Designing a minibinder against a DUF523 domain-containing protein

The binder covers a patch formed by two helical stretches and their neighbouring loops on a DUF523 domain-containing protein from Bacillota. This surface mixes charged and polar side chains with leucines and aromatic rings. All structures and binding outcomes here come from computation, and none has been measured.

Target sequence: MVRIMQMFADGRSRKVVFLAHCLLNQNAISDGTAVYPAAFRELVQFFLEHQVGIVQLPCPELCCLGLDRGNRLGAQSPVTEENTRIRAAMQAPAPSRMLEDLVESVMHQVLEYHRYGFRIIAFLGANRSPNCGVETTSDRNQEMPGRGLFLGALEDRIRAAGLEIPLLGVKASDDLLNLFARLRPLL

Starting binder, 88 residues: VDDLSTPEGRERRRLELDARFALFQLYMADADAAGDAEGEAEEERRRRLYQAGINALTDPDFDLDAYAASSDDEDMVRRILRVLRRVR

Predicted complex (target, then binder):
Amino acid sequence: MVRIMQMFADGRSRKVVFLAHCLLNQNAISDGTAVYPAAFRELVQFFLEHQVGIVQLPCPELCCLGLDRGNRLGAQSPVTEENTRIRAAMQAPAPSRMLEDLVESVMHQVLEYHRYGFRIIAFLGANRSPNCGVETTSDRNQEMPGRGLFLGALEDRIRAAGLEIPLLGVKASDDLLNLFARLRPLL
Amino acid sequence: VDDLSTPEGRERRRLELDARFALFQLYMADADAAGDAEGEAEEERRRRLYQAGINALTDPDFDLDAYAASSDDEDMVRRILRVLRRVR
Repeated sequence: MVRIMQMFADGRSRKVVFLAHCLLNQNAISDGTAVYPAAFRELVQFFLEHQVGIVQLPCPELCCLGLDRGNRLGAQSPVTEENTRIRAAMQAPAPSRMLEDLVESVMHQVLEYHRYGFRIIAFLGANRSPNCGVETTSDRNQEMPGRGLFLGALEDRIRAAGLEIPLLGVKASDDLLNLFARLRPLL
Repeated sequence: VDDLSTPEGRERRRLELDARFALFQLYMADADAAGDAEGEAEEERRRRLYQAGINALTDPDFDLDAYAASSDDEDMVRRILRVLRRVR
């Protein structure tokens, strides 16, 4: 008789969501752009109330470029121009190798959760971000349709592994009911 | 618009965010109600009340008295108004 009971059959929900770093920690984002003191609390509360474990992604820009992203005057530029500079800086050889390492670390967790039949609800990015954008990113000094480099690389790896995991972008200014209406079917 | 370069602007933003979070908590309070056709209509009324509360946080001209008078969910409206009074 095949064992019916799976490993990890205890009080855990077996549901996780991957959140862009800044959704849990606004201290990591580009100079001049933070509007929350710490976290997007409504989003965190939504997942916790639905028994979804939160996996925080690394901040690729902080990890690869540093907190100032190599520009001590970043707050003095329009956001999409600074984001375009950051996008280009992330593509230099050393930052690109570091980004690949971050992608590998995240993918290990994705594959482990999947291997044991856990539900990965979604990846939530931060729209306009040159690294964590989903529906929109920054390039050519403007917000435009497209993926950020990090979420794009993660999406490519997820698809290559044969997985179907929704990717959604958010902004602090989003209509929360519309956001949660998109998230609720995934629970 | 809050000036986040000043302590006063940061405090106003913090109070607004606390109120927004409190409105969200009120909306989520019935999150485990089992749904049926009647639950959907009640959820839509709750969504409208929540959205009105959110709009009131960002619109100084929002008429709180008209909002209170127009709702048939007196308990939820009272809770929303209590939150809004923290910041208005």

At the start, helix 1 of the binder meets the target through Leu17, Asp18, Arg20, Phe21, Phe24 and Tyr27, while helix 2 contributes Arg47 and Tyr50. Every mutation is in the binder. Each mutant is made from, and compared with, the best design so far, called the parent.

Problem: Is binding to the target preserved in the Asp18Ser mutant?

Solution: No, predicted binding is reduced. Asp18, in helix 1, forms a salt bridge with target Arg41. Serine is shorter and uncharged, and the mutant has no reliable bound pose, plausibly because the charge pair is gone. The starting design remains the parent.

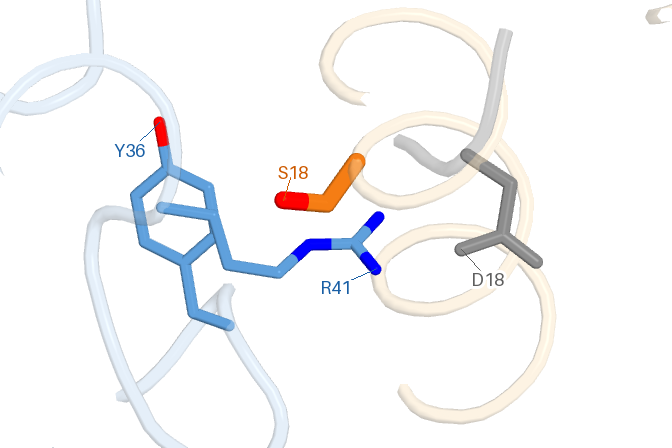
Asp18Ser laid onto the parent's pose, with the old side chain gray, the new one orange, and target Tyr36 and Arg41 blue. Throughout, dashed lines are the polar contacts of just the one model drawn; the text counts only contacts that most of the models share.

Problem: Does Asp18Pro favour or disfavour binding?

Solution: It is predicted to disfavour binding. Proline cannot replace the salt bridge to target Arg41, and it lacks the backbone NH used in helical hydrogen bonding. Either could explain why this mutant cannot be placed with confidence. Asp18 stays.

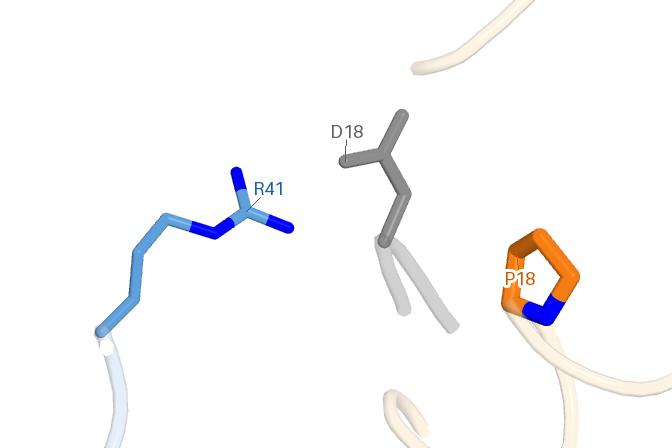
Asp18Pro laid onto the parent's pose, beside target Arg41.

Problem: Do Leu17Ala and Asp18Glu together leave the target bound more firmly?

Solution: No, less firmly in the prediction. Leu17 rests against target Tyr36, and alanine offers that ring much less surface. Glutamate keeps the charge that pairs with target Arg41 but carries it farther out. The new pose is uncertain, neither mutation can be blamed alone, and both are dropped.

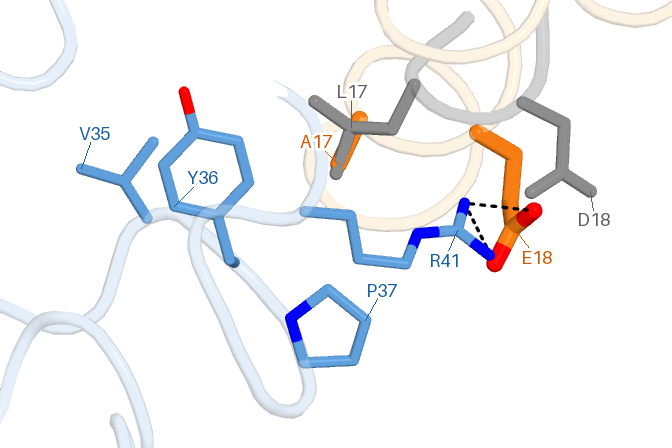
Leu17Ala and Asp18Glu with target Val35, Tyr36, Pro37 and Arg41.

Problem: Does Arg13Met with Met28Gln help, hurt or make no difference?

Solution: The pair hurts predicted binding. Both sites lie in helix 1 at the edges of the interface, where Arg13 grazes target Val35 and Met28 grazes target His50. The mutant has no dependable pose, which such light contacts do little to explain. The parent stands.

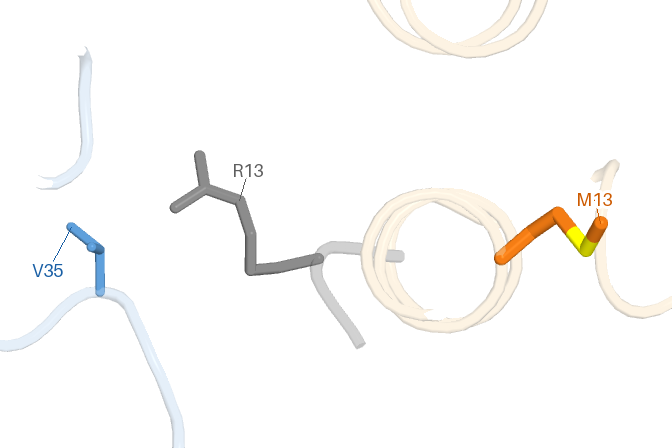
Arg13Met laid onto the parent's pose, near target Val35.

Problem: Could Phe24His with Glu43Ala give the binder a tighter hold?

Solution: No, the modelled hold is looser. Phe24 lies against target Glu42, Gln45 and Phe180, while Glu43, in helix 2, makes no lasting target contact. A smaller, more polar histidine may suit Phe180 less well, but the pose is unresolved and the two effects cannot be separated. Neither mutation is kept.

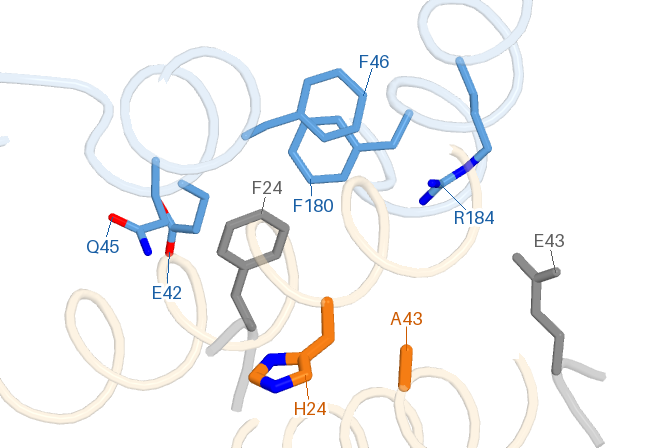
Phe24His and Glu43Ala laid onto the parent's pose, with target Glu42, Gln45, Phe46, Phe180 and Arg184.

Problem: Is binding preserved in the Phe21Val mutant?

Solution: No, it is predicted to fall. Phe21, in helix 1, covers target Arg41, Glu42 and Gln45 and makes a backbone hydrogen bond with Glu42. The carbon stems of these polar side chains offer a surface for a broad ring. Valine is probably too small to span them, and no reliable pose emerges. Phe21 stays.

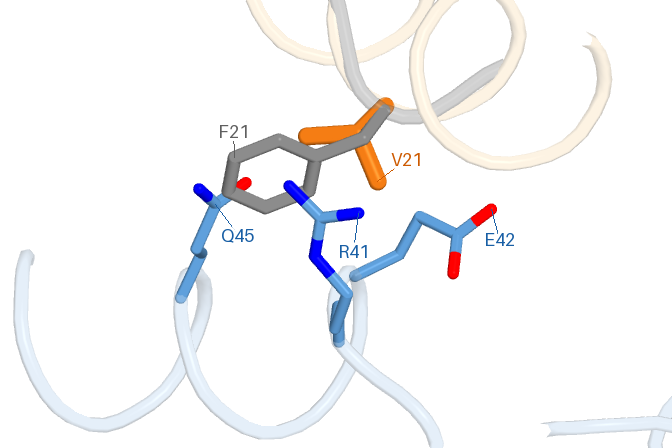
Phe21Val with target Arg41, Glu42 and Gln45.

Problem: Does Asp18Trp with Arg47Leu favour or disfavour binding?

Solution: It disfavours binding, as computed. A bulky neutral ring replaces the charged partner of target Arg41, and a shorter side chain replaces the helix 2 arginine that leans on target Leu177. The mutant's placement is uncertain. Losing the salt bridge fits the earlier Asp18 results, though Arg47Leu may also contribute. Both are discarded.

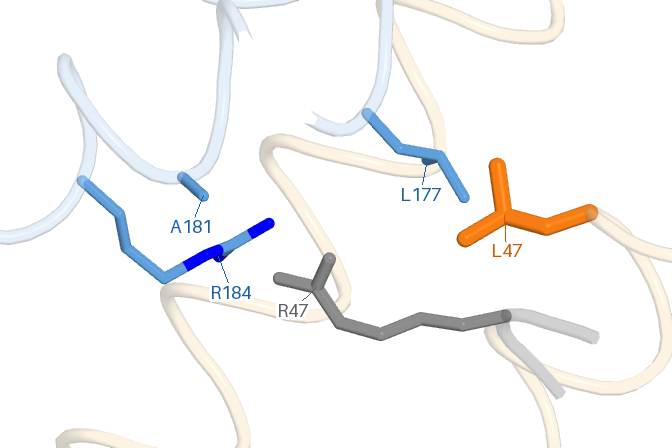
Arg47Leu laid onto the parent's pose, with target Leu177, Ala181 and Arg184.

Problem: Does Leu17Lys leave the target bound more firmly than the parent does?

Solution: No, it is expected to be bound less firmly. Leu17 contacts target Tyr36 and has a backbone hydrogen bond with target Arg41. Lysine trades a branched, oily tip for a positive charge that Arg41 might repel, although there is no trustworthy pose to confirm this. Leu17 is retained.

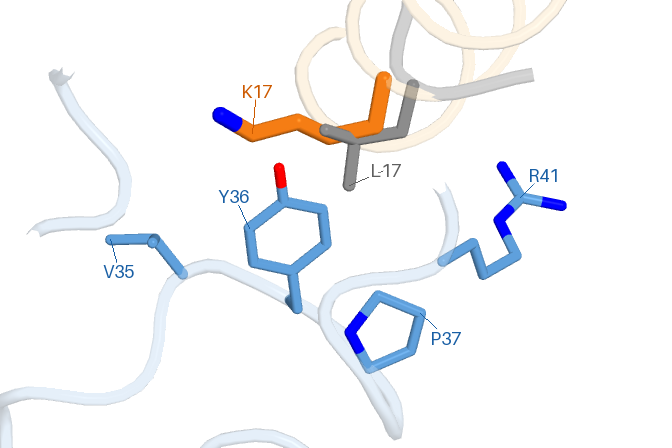
Leu17Lys with target Val35, Tyr36, Pro37 and Arg41.

Problem: Is Phe21Leu helpful, harmful or neutral?

Solution: It is harmful in the prediction. Leucine is hydrophobic and suits a helix, yet the parent's fit against target Arg41, Glu42 and Gln45 gives way to an uncertain pose. This suggests that the size or flatness of the ring matters as well as its greasiness. The parent is unchanged.

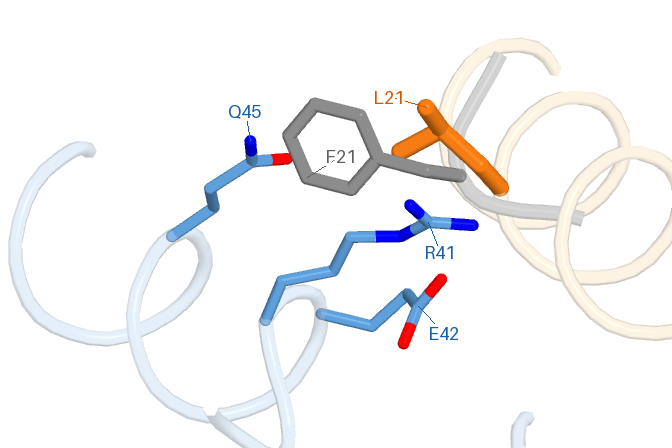
Phe21Leu with target Arg41, Glu42 and Gln45.

Problem: Could Arg13Val with Phe21Val tighten the hold?

Solution: No, the computed hold loosens. The pair alters the faint contact with target Val35 and removes the ring covering target Arg41, Glu42 and Gln45, leaving no clear pose. Phe21Val is unfavourable alone and may be explanation enough, so the effect of Arg13Val is unknown. Neither is carried forward.

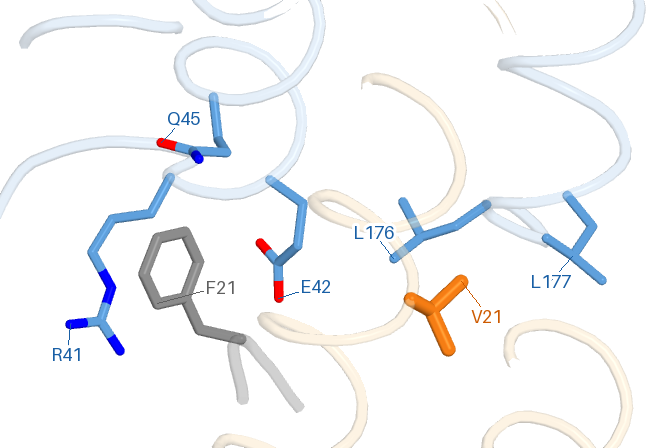
Phe21Val laid onto the parent's pose, with target Arg41, Glu42, Gln45, Leu176 and Leu177.

Problem: Is binding preserved with Ala56Gly and Leu64Glu together?

Solution: It is predicted to be preserved and greatly improved. Neither position 56, in helix 2, nor position 64, in helix 3, touches the target consistently before or after. The contacts change elsewhere: binder Phe24 gains target Leu177, Arg47 gains target Ala181 and Gln51 gains target Asp175, while Tyr50 leaves target Leu177. The helices may settle differently, but the contacts do not show why, or which mutation is responsible. This mutant becomes the parent.

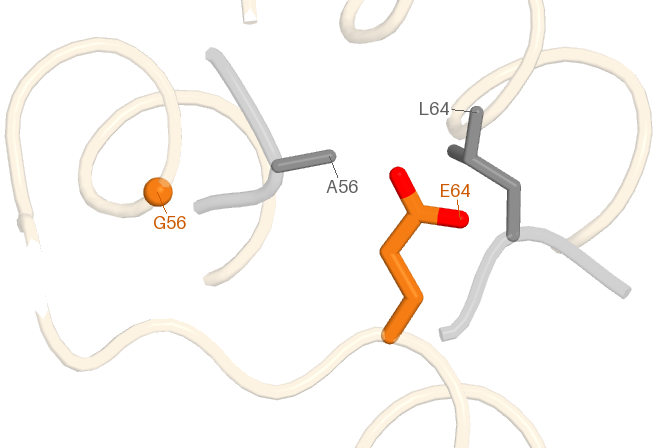
Ala56Gly and Leu64Glu, with no target residue close enough to draw.

Problem: Does Asp61Asn favour or disfavour binding?

Solution: It does neither, with predicted binding about the same. This loop position has no persistent target contact as either residue, so its charge appears to matter little. The parent keeps Asp61.

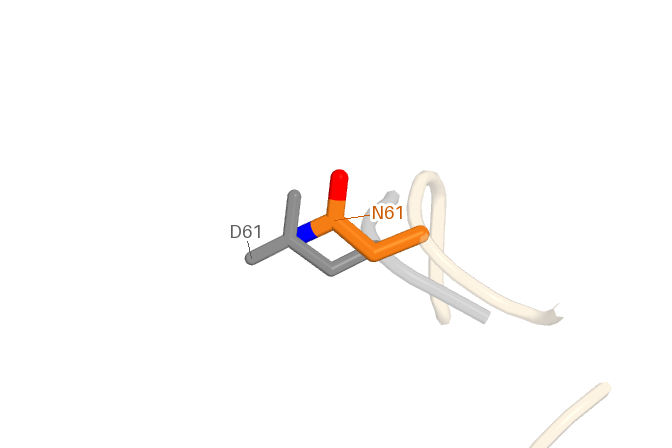
Asp61Asn, with no target residue close enough to draw.

Problem: Does Arg20Asn leave the target bound more firmly?

Solution: No, far less firmly, as modelled. In the current parent, Arg20 reaches from helix 1 to lie against target Tyr36 and Leu176, hydrogen bond with Tyr36 and form a salt bridge with target Glu42. The short, neutral asparagine only brushes Glu42. Binder Phe21 also loses its backbone hydrogen bond with Glu42, and Met28 loses its packing against target Glu49, suggesting that the arginine helps seat the whole helix. Arg20 stays.

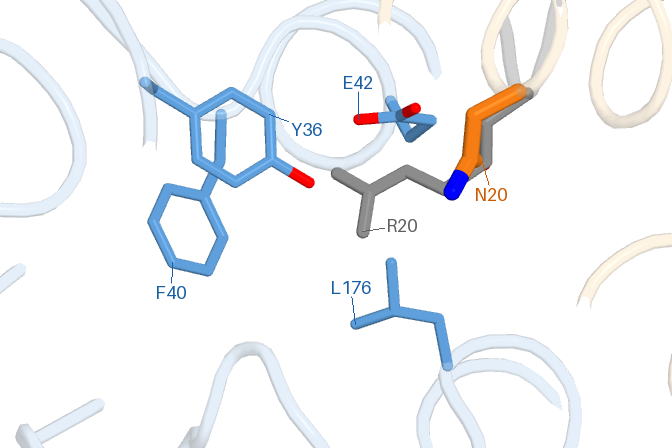
Arg20Asn with target Tyr36, Phe40, Glu42 and Leu176.

Problem: Does Phe21Gln help, hurt or make no difference?

Solution: It hurts predicted binding badly. Glutamine keeps the packing against target Arg41 and Glu42 and the backbone hydrogen bond, but exchanges packing against target Gln45 for a hydrogen bond. Binder Gln25 also gains a hydrogen bond to Gln45, while Met28 loses target Glu49. The new bonds, which compete with water, apparently cannot repay the lost packing. Phe21 is retained.

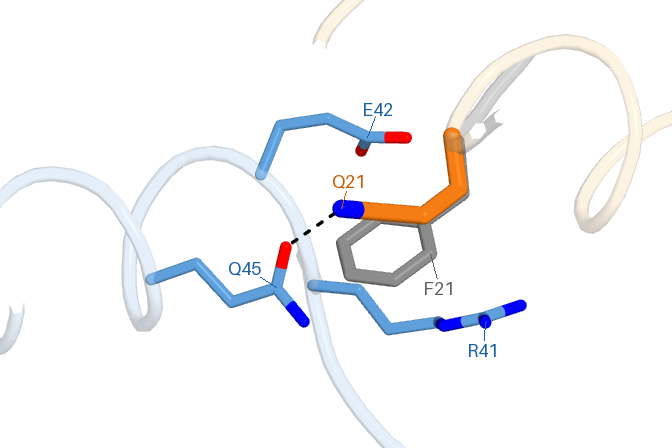
Phe21Gln with target Arg41, Glu42 and Gln45.

Problem: Could Met28Ser with Arg47Tyr give a tighter hold?

Solution: No, a far looser hold is predicted. In the parent, Met28 meets target Glu49, and Arg47 lies along target Leu177 and Ala181. Serine may be too short and tyrosine too rigid to take over these roles, but the pose is unreliable and neither mutation is tested alone. Both are dropped.

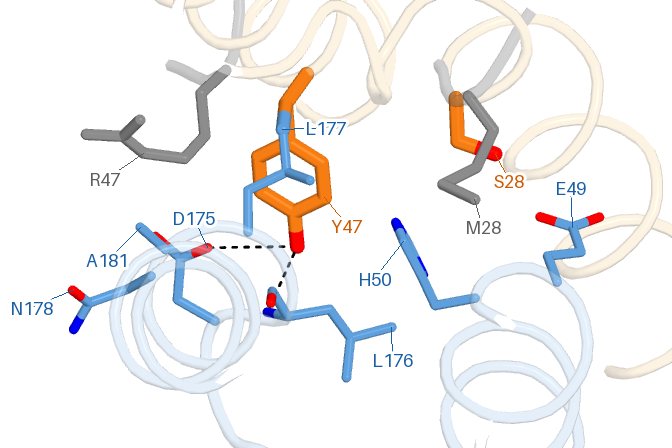
Arg47Tyr and Met28Ser with target Glu49, His50, Asp175, Leu176, Leu177, Asn178 and Ala181.

Problem: Is binding preserved in the Gln25Leu mutant?

Solution: It is preserved and improved in the prediction. Gln25, in helix 1, only skims target Gln45, whereas leucine packs against it. Leucine probably extends the nonpolar cover that binder Phe21 and Phe24 give this residue, and its preference for helices may help too. This mutant becomes the parent, keeping Ala56Gly and Leu64Glu.

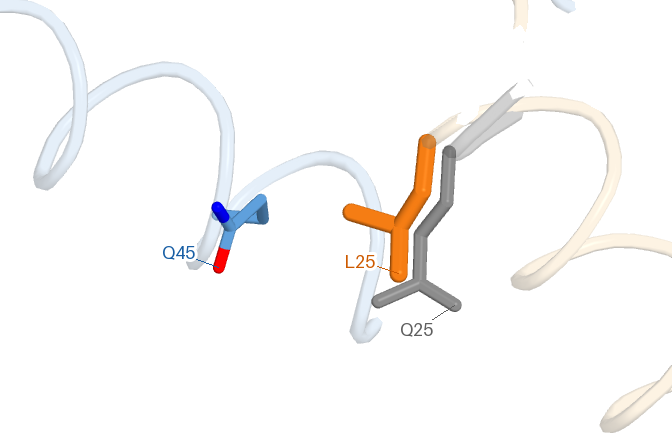
Gln25Leu with target Gln45.

Problem: Does Glu43Ala alone favour or disfavour binding?

Solution: It strongly disfavours predicted binding. Glu43, in helix 2, has no regular partner on the target, yet the mutant cannot be placed reliably. The interface contacts do not explain this; the glutamate may support the binder's own fold or charge balance. Glu43 stays.

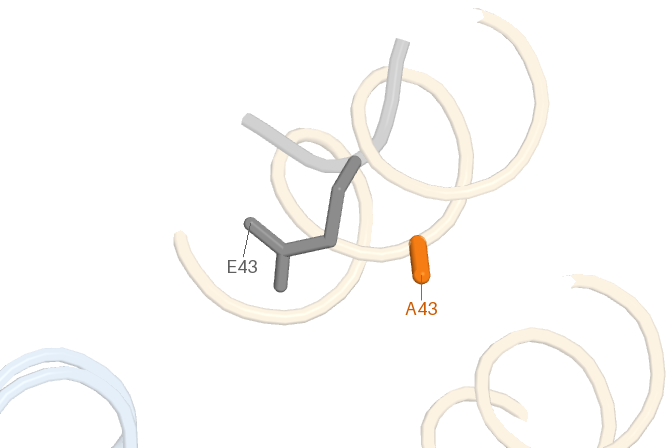
Glu43Ala laid onto the parent's pose, with no target residue close enough to draw.

Problem: Does Ala31Val leave the target bound more firmly than the parent does?

Solution: No, less firmly, as computed. Ala31, in helix 1, makes no sustained target contact. Valine just reaches target Arg184, and binder Phe24 gains packing against target Leu176. These additions do not explain the decline, which may reflect valine's poorer fit in a helix. The mutation is not kept.

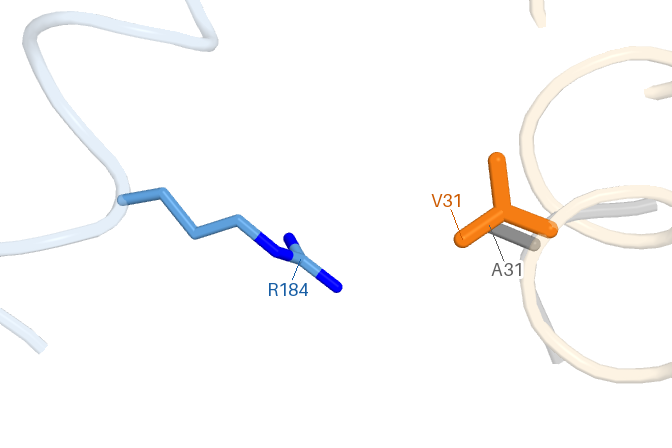
Ala31Val with target Arg184.

The best design overall carries Gln25Leu, Ala56Gly and Leu64Glu. It is predicted to bind far better than the start, and its interface is modelled with confidence.

Final binder: VDDLSTPEGRERRRLELDARFALFLLYMADADAAGDAEGEAEEERRRRLYQAGINGLTDPDFDEDAYAASSDDEDMVRRILRVLRRVR

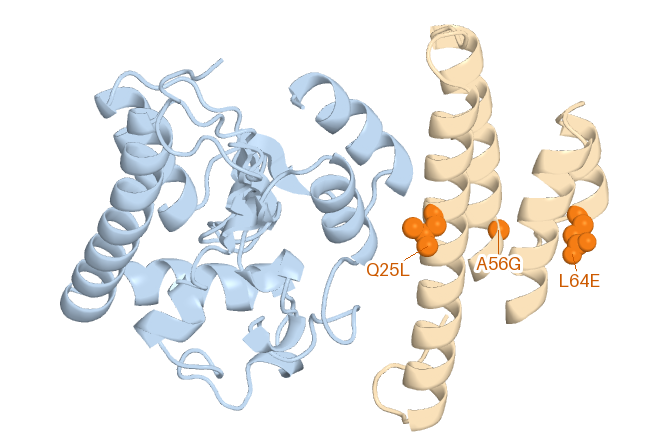
The whole final complex, with the target pale blue, the binder pale orange and the side chains that differ from the start as orange spheres.

Against this target, the predictions favour a helix that combines matched charges with broad nonpolar side chains. Binder Asp18 pairs with target Arg41, and the long Arg20 pairs with target Glu42 while reaching Tyr36 and Leu176. Leu17 supplies a hydrophobic partner for target Tyr36. Phe21, Phe24 and Leu25 surround target Gln45, with Phe24 extending to target Phe46, Leu177 and Phe180, and Met28 covers target Phe46 and Glu49. Binder Tyr27, Arg47 and Ile54 gather on target Leu177, and Gln51 hydrogen bonds to the target backbone there, though no single mutation tests these four.

The predictions argue against exchanging the ring at binder position 21 for a smaller aliphatic or polar side chain, shortening and neutralising Arg20, removing the charge of Asp18, or putting lysine at 17 or valine at 31. Away from the interface, they favour keeping Glu43 and carrying Gly56 and Glu64 together, so a residue without target contacts should not be assumed free to change.